The target is a nucleotidyltransferase family protein from Propionibacteriales.

Target sequence: MVRRSDLELVRYVVGRLEDAGVRAWVFGGWAAELLGLSAPRAHGDVDLLYPADDFGAVDGFLARGDVQEIEAKRFPHKRAFEVDGVMVELFLVQADEAGLFTDFWGVARHDWPADVFEVEAGGLRVASARAVTGYRAGWDELQAKLQGRRSG

Starting minibinder sequence: MKYTLEELIKKAKEVLSNPKSSSEDFLDVIFAGLELFIEEYGNDSRVFFMILELEYYKKEYDEKGPGAFSKKSLKQAVKMVLKKLEELE

Computed backbone of the complex, before any changes:
């Protein structure tokens, strides 16, 4: 069964994280809609970017047991939990001398634009339009690298 | 172990519905799913992220052994594999 998650759920999730000291930026399908990059549509998941050195604060929040963590989605770059049957995913965004990045599964570095965390829309922190469009373009490259490694 | 898509869907459902399923029963489905996705759907964009996730799962298992994951985590992983298998149907 697919239900359209609404903006109130997104605000609720971001608010729960904020109360726990976890600042997050809306990303993915909701970000595209909020920025006017796509038409309104049903969204199954809530995708968030989380700028930090590691998931320490998020892991503290999850350990409280206030939400149901999806432990199968524990990765170096990702944490996930469920609220009202909706999956929420946080992608870790780290910084080094070259800039802001996420290291997906330890095998594929994706670099974020410098403006990734500079935008608000609808009263929410939202990943920038460049971040949303750049991420989509980067996945074609990653998929090609993965296919090349399997092909030998 | 090699399964067809239909066989693995059936197996995943059997393992999820059986209260006596072990961590090994869940792992068997998870790794059979990885094998199927790579061998039969390796060029299909619908399984791209799933392959990466399951490859990380396999790496963690190979490094840390059978205790790498809780039974709850493995059951969740089987549910995710089943959902993907049904999308490919």
């Amino acid at each position: 069964m697919v239900r359209r998650s609404d903006l109130e759920l997104v605000r609720y999730v971001v608010g729960r994280l904020e109360d726990a000291g976890v600042r997050a930026w809306v990303f993915g399908g909701w970000a595209a809609e909020l920025l006017g990059l796509s038409a309104p549509r049903a969204h199954g998941d809530v995708d968030l970017l989380y700028p930090a050195d590691d998931f320490g604060a998020v892991d503290g929040f999850l350990a409280r047991g206030d939400v149901q963590e999806i432990e199968a989605k524990r990765f170096p770059h990702k944490r996930a939990f469920e609220v009202d049957g909706v999956m929420v995913e946080l992608f870790l965004v780290q910084a080094d001398e070259a800039g802001l990045f996420t290291d997906f599964w330890g095998v594929a570095r994706h670099d974020w634009p410098a403006d990734v965390f500079e935008v608000e829309a609808g009263g929410l922190r939202v990943a920038s339009a460049r971040a949303v469009t750049g991420y989509r373009a980067g996945w074609d490259e990653l998929q090609a690298k993965l296919q090349g490694r399997r092909s030998g | 172990m090699k399964y067809t898509l239909e066989e693995l869907i059936k197996k995943a459902k059997e393992v999820l519905s059986n209260p006596k399923s072990s961590s090994e029963d869940f792992l068997d489905v998870i790794f059979a799913g990885l094998e199927l996705f790579i061998e039969e759907y390796g060029n299909d964009s619908r399984v791209f992220f799933m392959i990466l996730e399951l490859e990380y799962y396999k790496k963690e298992y190979d490094e840390k052994g059978p205790g790498a994951f809780s039974k709850k985590s493995l059951k969740q992983a089987v549910k995710m594999v089943l959902k993907k298998l049904e999308e490919l149907e």

All structures and binding effects here are computed predictions, not experimental measurements.

## Variant 1

The binder mutations are F to Y at position 48, Y to F at 57 and S to D at 70. Binding to the target probably deteriorates sharply. In the parent sequence, F48 lies against target W139, L142, Q143 and L146, Y57 touches target A72, and S70 hydrogen-bonds to target E71. The variant has no reliable pose. A hydroxyl in a largely nonpolar patch or an acid beside E71 could be responsible.

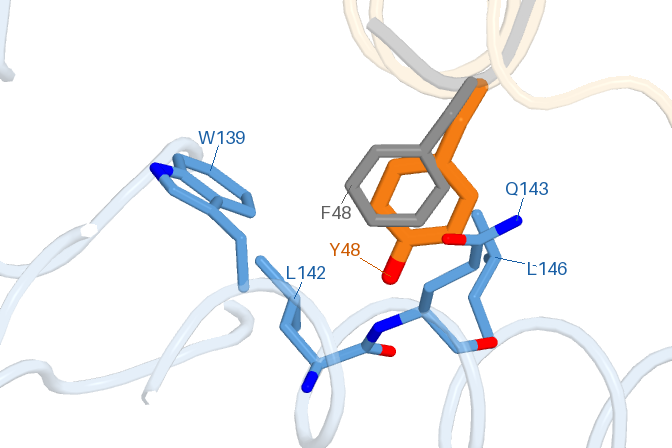
F48Y laid onto the parent's pose near target W139, L142, Q143 and L146, with old side chain gray, new orange and target residues blue. The close-ups each come from a single predicted structure, whose polar contacts are dashed; a bond that most other predictions lack is treated as absent in the text.

## Variant 2

With K to I at position 72 and Q to Y at 76, predicted recognition of the target is poorer. Binder K72 only grazes target Q68, but Q76 hydrogen-bonds to the backbone of target E71 and A72. Tyrosine may fit this loop badly, though the pose is uncertain and neither mutation is isolated.

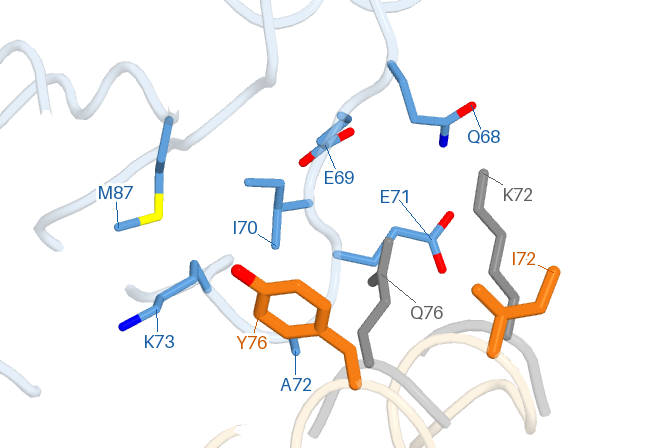
Q76Y and K72I beside target residues Q68 to K73.

## Variant 3

With K to E at position 72 alone, the modelled grip is far looser. The lysine's marginal contact does not explain this, and no dependable pose emerges. Repulsion from target E69 and E71 is one possibility.

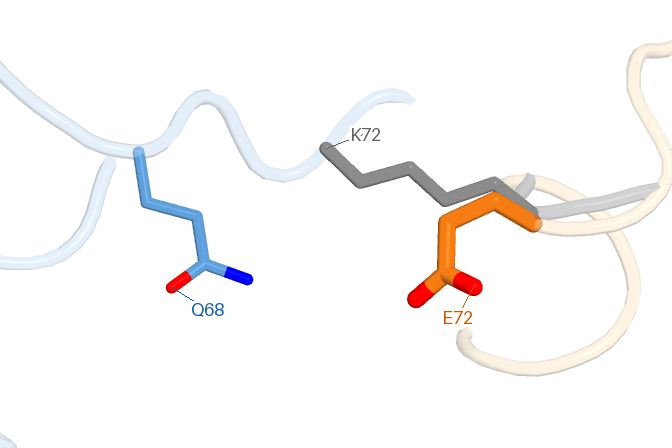
K72E laid onto the parent's pose near target Q68.

## Variant 4

For F to W at position 49 with M to E at 80, binding probably deteriorates. Binder F49 rests on target W105 and W139, and M80 on target A72 and K73. Extra bulk or the new charge might disturb these contacts, but the variant cannot be placed with confidence.

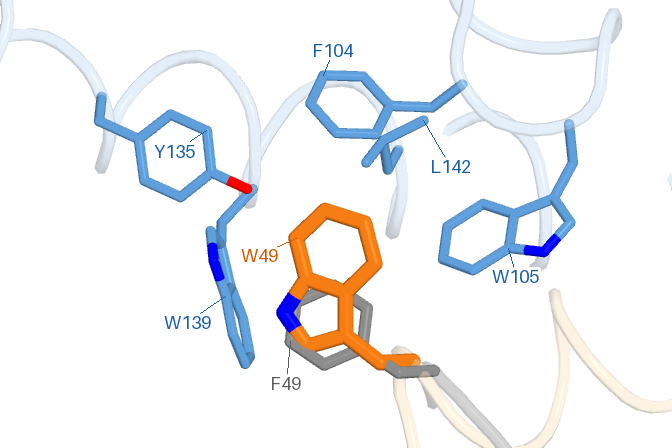
F49W among target F104, W105, Y135, W139 and L142.

## Variant 5

With E to P at position 53 and Y to W at 56, predicted recognition is intact. Proline still touches target F75 and W105 but loses the salt bridges to target K73 and K78. Tryptophan, like tyrosine, covers target F75, P76 and W105. Binder E55 gains a salt bridge to target R149, while Y57 leaves target A72. Gains and losses may cancel, and the parent sequence stays.

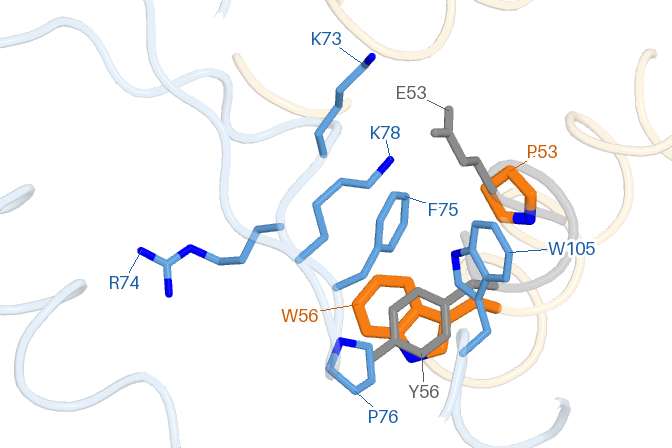
Y56W and E53P near target K73, F75, P76, K78 and W105.

## Variant 6

With E to N at position 53, the computed grip is about as tight as before. Asparagine gives up both salt bridges, keeps contact with target F75 and hydrogen-bonds to target W105. The bridges therefore seem replaceable. The mutation is not kept.

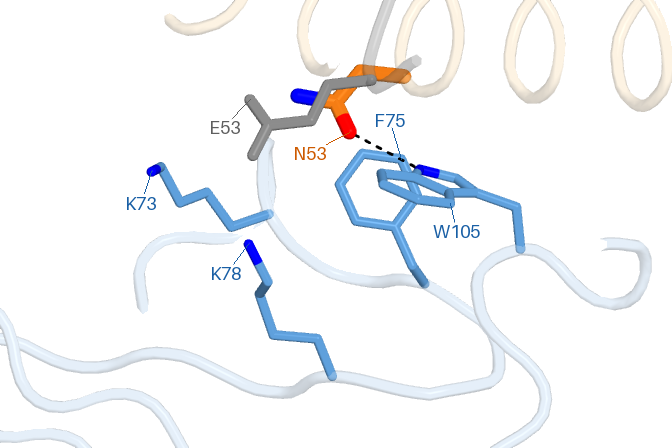
E53N near target K73, F75, K78 and W105.

## Variant 7

For Y to T at position 56, binding probably deteriorates greatly, and no credible pose remains. Threonine is presumably too short to cover target F75, P76 and W105, as both tyrosine and tryptophan do.

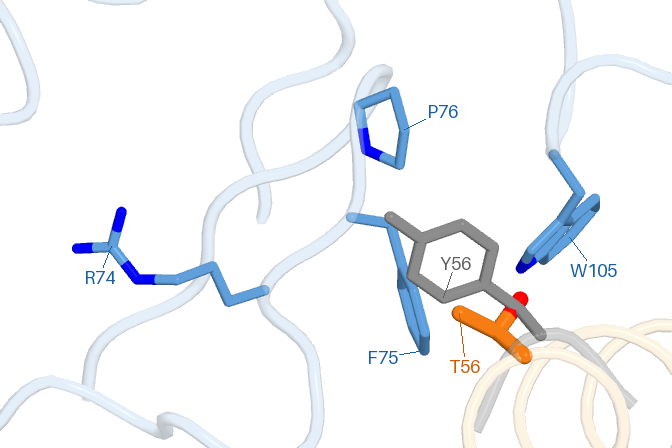
Y56T beside target R74, F75, P76 and W105.

## Variant 8

With I to M at position 51, predicted recognition is intact. Both side chains lean on target R150, suggesting that either nonpolar shape suffices. The parent sequence keeps isoleucine.

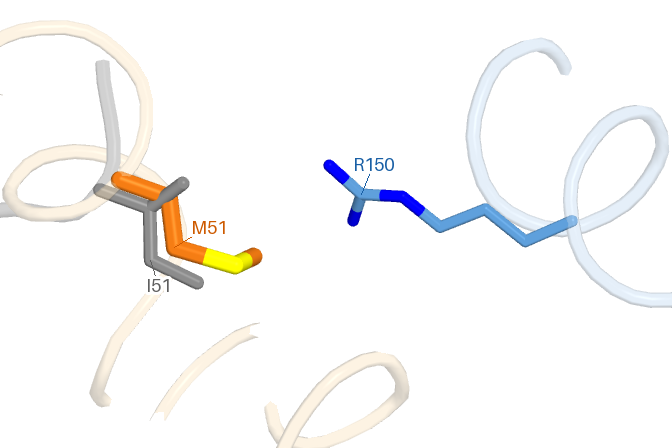
I51M beside target R150.

## Variant 9

With Y to H at position 57, the modelled grip is much tighter. Tyrosine merely touches target A72, whereas histidine hydrogen-bonds to its backbone and rests against target F75. The smaller ring, with its polar nitrogens, appears to suit this loop's mix of exposed backbone and aromatic surface. This variant becomes the parent sequence.

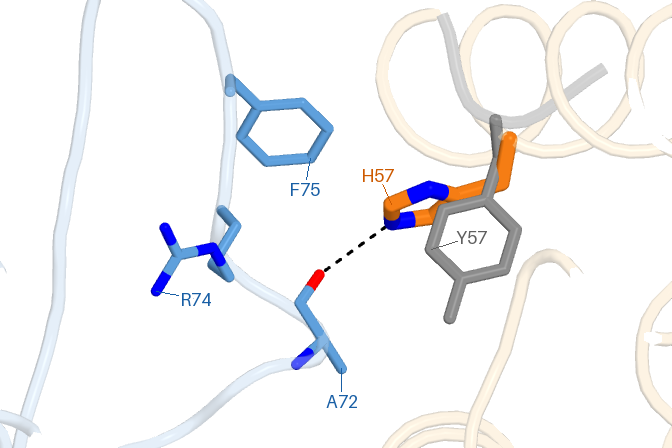
Y57H near target A72, R74 and F75.

## Variant 10

For L to F at position 52 with E to D at 53, binding probably improves. Phenylalanine keeps leucine's contacts with target W105 and L146 and also reaches target R150. The shorter acid trades its salt bridges for a hydrogen bond to target W105, still touching F75. Broader packing may explain the gain, although neither mutation is tested alone. Both are carried forward.

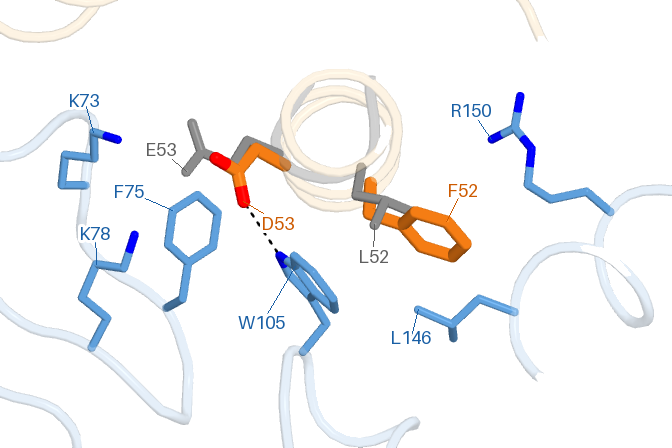
E53D and L52F among target K73, F75, K78, W105, L146 and R150.

## Variant 11

With F to H at position 48, D to N at 53 and S to G at 73, predicted recognition is far poorer, with no reliable pose. Binder S73 hardly meets the target, and N53 is tolerated in an earlier background. Suspicion thus falls on weaker packing by histidine against target Q143 and L146, or on glycine loosening the binder's helix.

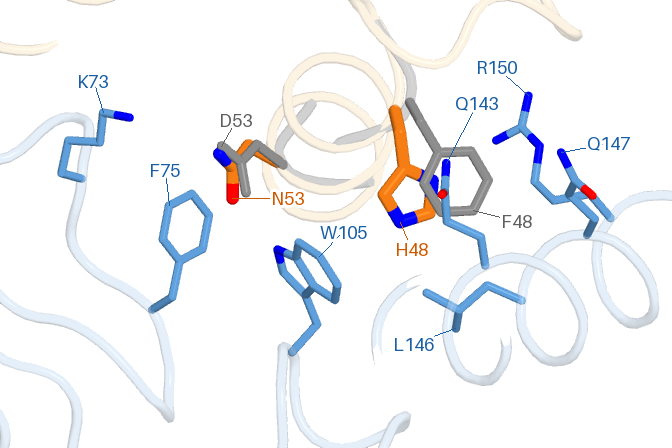
F48H and D53N laid onto the parent's pose near target F75, W105, Q143 and L146.

## Variant 12

With D to E at position 53 and S to A at 73, the computed grip is essentially unchanged. Glutamate regains the salt bridges to target K73 and K78 but approaches the like-charged target E89. Alanine settles against target E71. Elsewhere, binder F52 reaches target V107 and binder K72 pairs with target E71, while E55 loses its bridge to target R150. These shifts may offset one another, and the parent sequence stays.

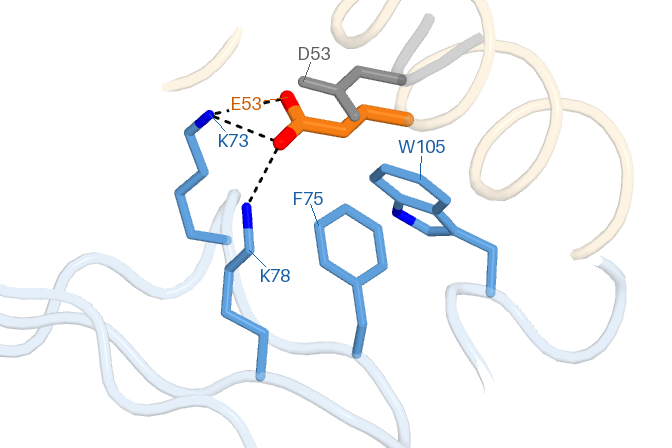
D53E near target K73, F75, K78 and W105.

## Variant 13

For E to Q at position 55, binding probably deteriorates sharply. Glutamate forms a salt bridge with target R150, whereas its neutral counterpart makes no lasting contact. A new hydrogen bond from the binder's G42 backbone to R150 apparently cannot compensate, which suggests that the charge matters.

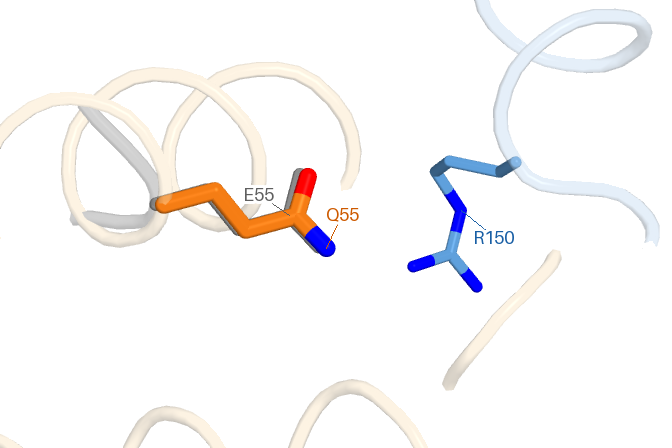
E55Q beside target R150.

## Variant 14

With F to E at position 49, S to A at 73 and Q to E at 76, predicted recognition is better. Binder E49 gives up target W139, keeps W105 and forms a salt bridge with target K78. Binder A73 touches target E71. Binder E76 retains contact with target I70 and hydrogen bonds to the backbone of target E71 and A72, while binder K72 takes over the bond to the E69 backbone. The new charge pair plausibly helps, but its share is unknown. All three mutations enter the parent sequence.

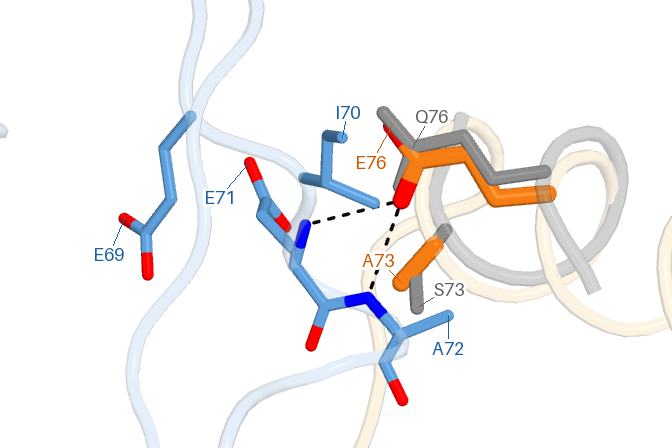
Q76E and S73A against target E69, I70, E71 and A72.

## Variant 15

With F to I at position 52 and Y to E at 56, the modelled grip is far looser. Isoleucine no longer reaches target R150, and glutamate loses target P76. Binder D53 gains a salt bridge to target K73, but E49 nears the acidic target E89 and F48 leaves target Q147. Losing aromatic surface is a likely cause, consistent with the threonine result at 56.

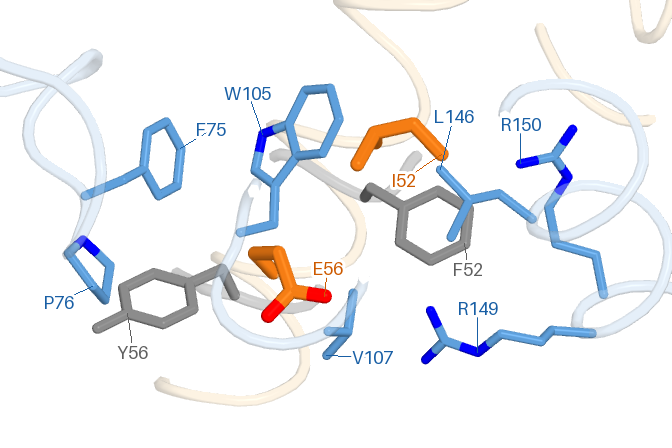
Y56E and F52I near target F75, P76, W105, L146 and R150.

## Variant 16

For G to D at position 42, S to P at 45 and K to R at 72, binding probably deteriorates. Positions 42 and 45 only brush the target, before and after. Arginine keeps the hydrogen bond to the target E69 backbone and adds a salt bridge to target E71. The contacts do not explain the loss; replacing glycine or introducing proline may strain the binder.

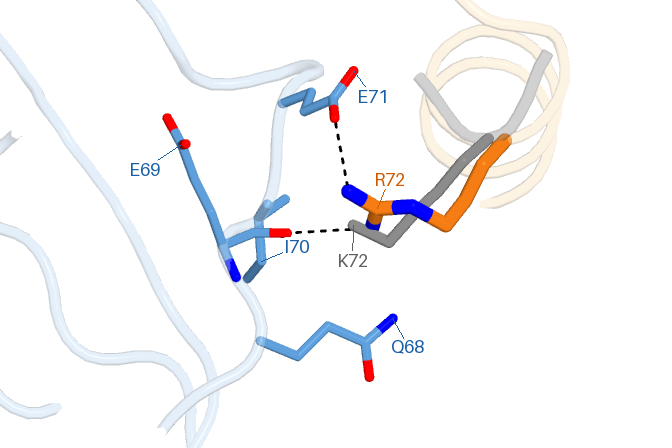
K72R beside target Q68, E69, I70 and E71.

## What the target wants

Variant 14 is the best design overall, with a confidently modelled interface and predicted binding far better than at the start.

Final sequence: MKYTLEELIKKAKEVLSNPKSSSEDFLDVIFAGLELFIEEYGNDSRVFEMIFDLEYHKKEYDEKGPGAFSKKALKEAVKMVLKKLEELE

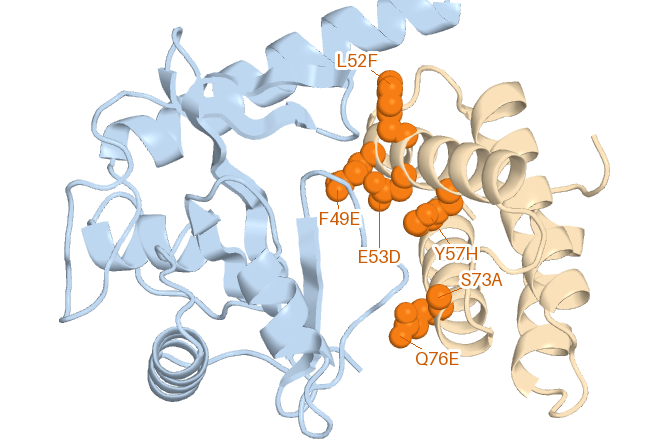
The final complex, with the target pale blue, the binder pale orange and side chains that differ from the start as orange spheres.

The predictions favor a large aromatic at binder position 56, over target F75, P76 and W105, and histidine at 57, bonded to the target A72 backbone. They also favor glutamate at 55, paired with target R150. With support only from combined mutations, they favor phenylalanine at 48 and 52, against target L146 and its neighbors, and glutamate at 49, facing target K78.

Along the target's E69 to A72 loop, the favored design has lysine at binder position 72, alanine at 73 and glutamate at 76, flanked by S70 and M80. Position 53 accepts several side chains, and 51 takes isoleucine or methionine. The predictions argue against shrinking 56, neutralizing 55 or placing an acid at 72.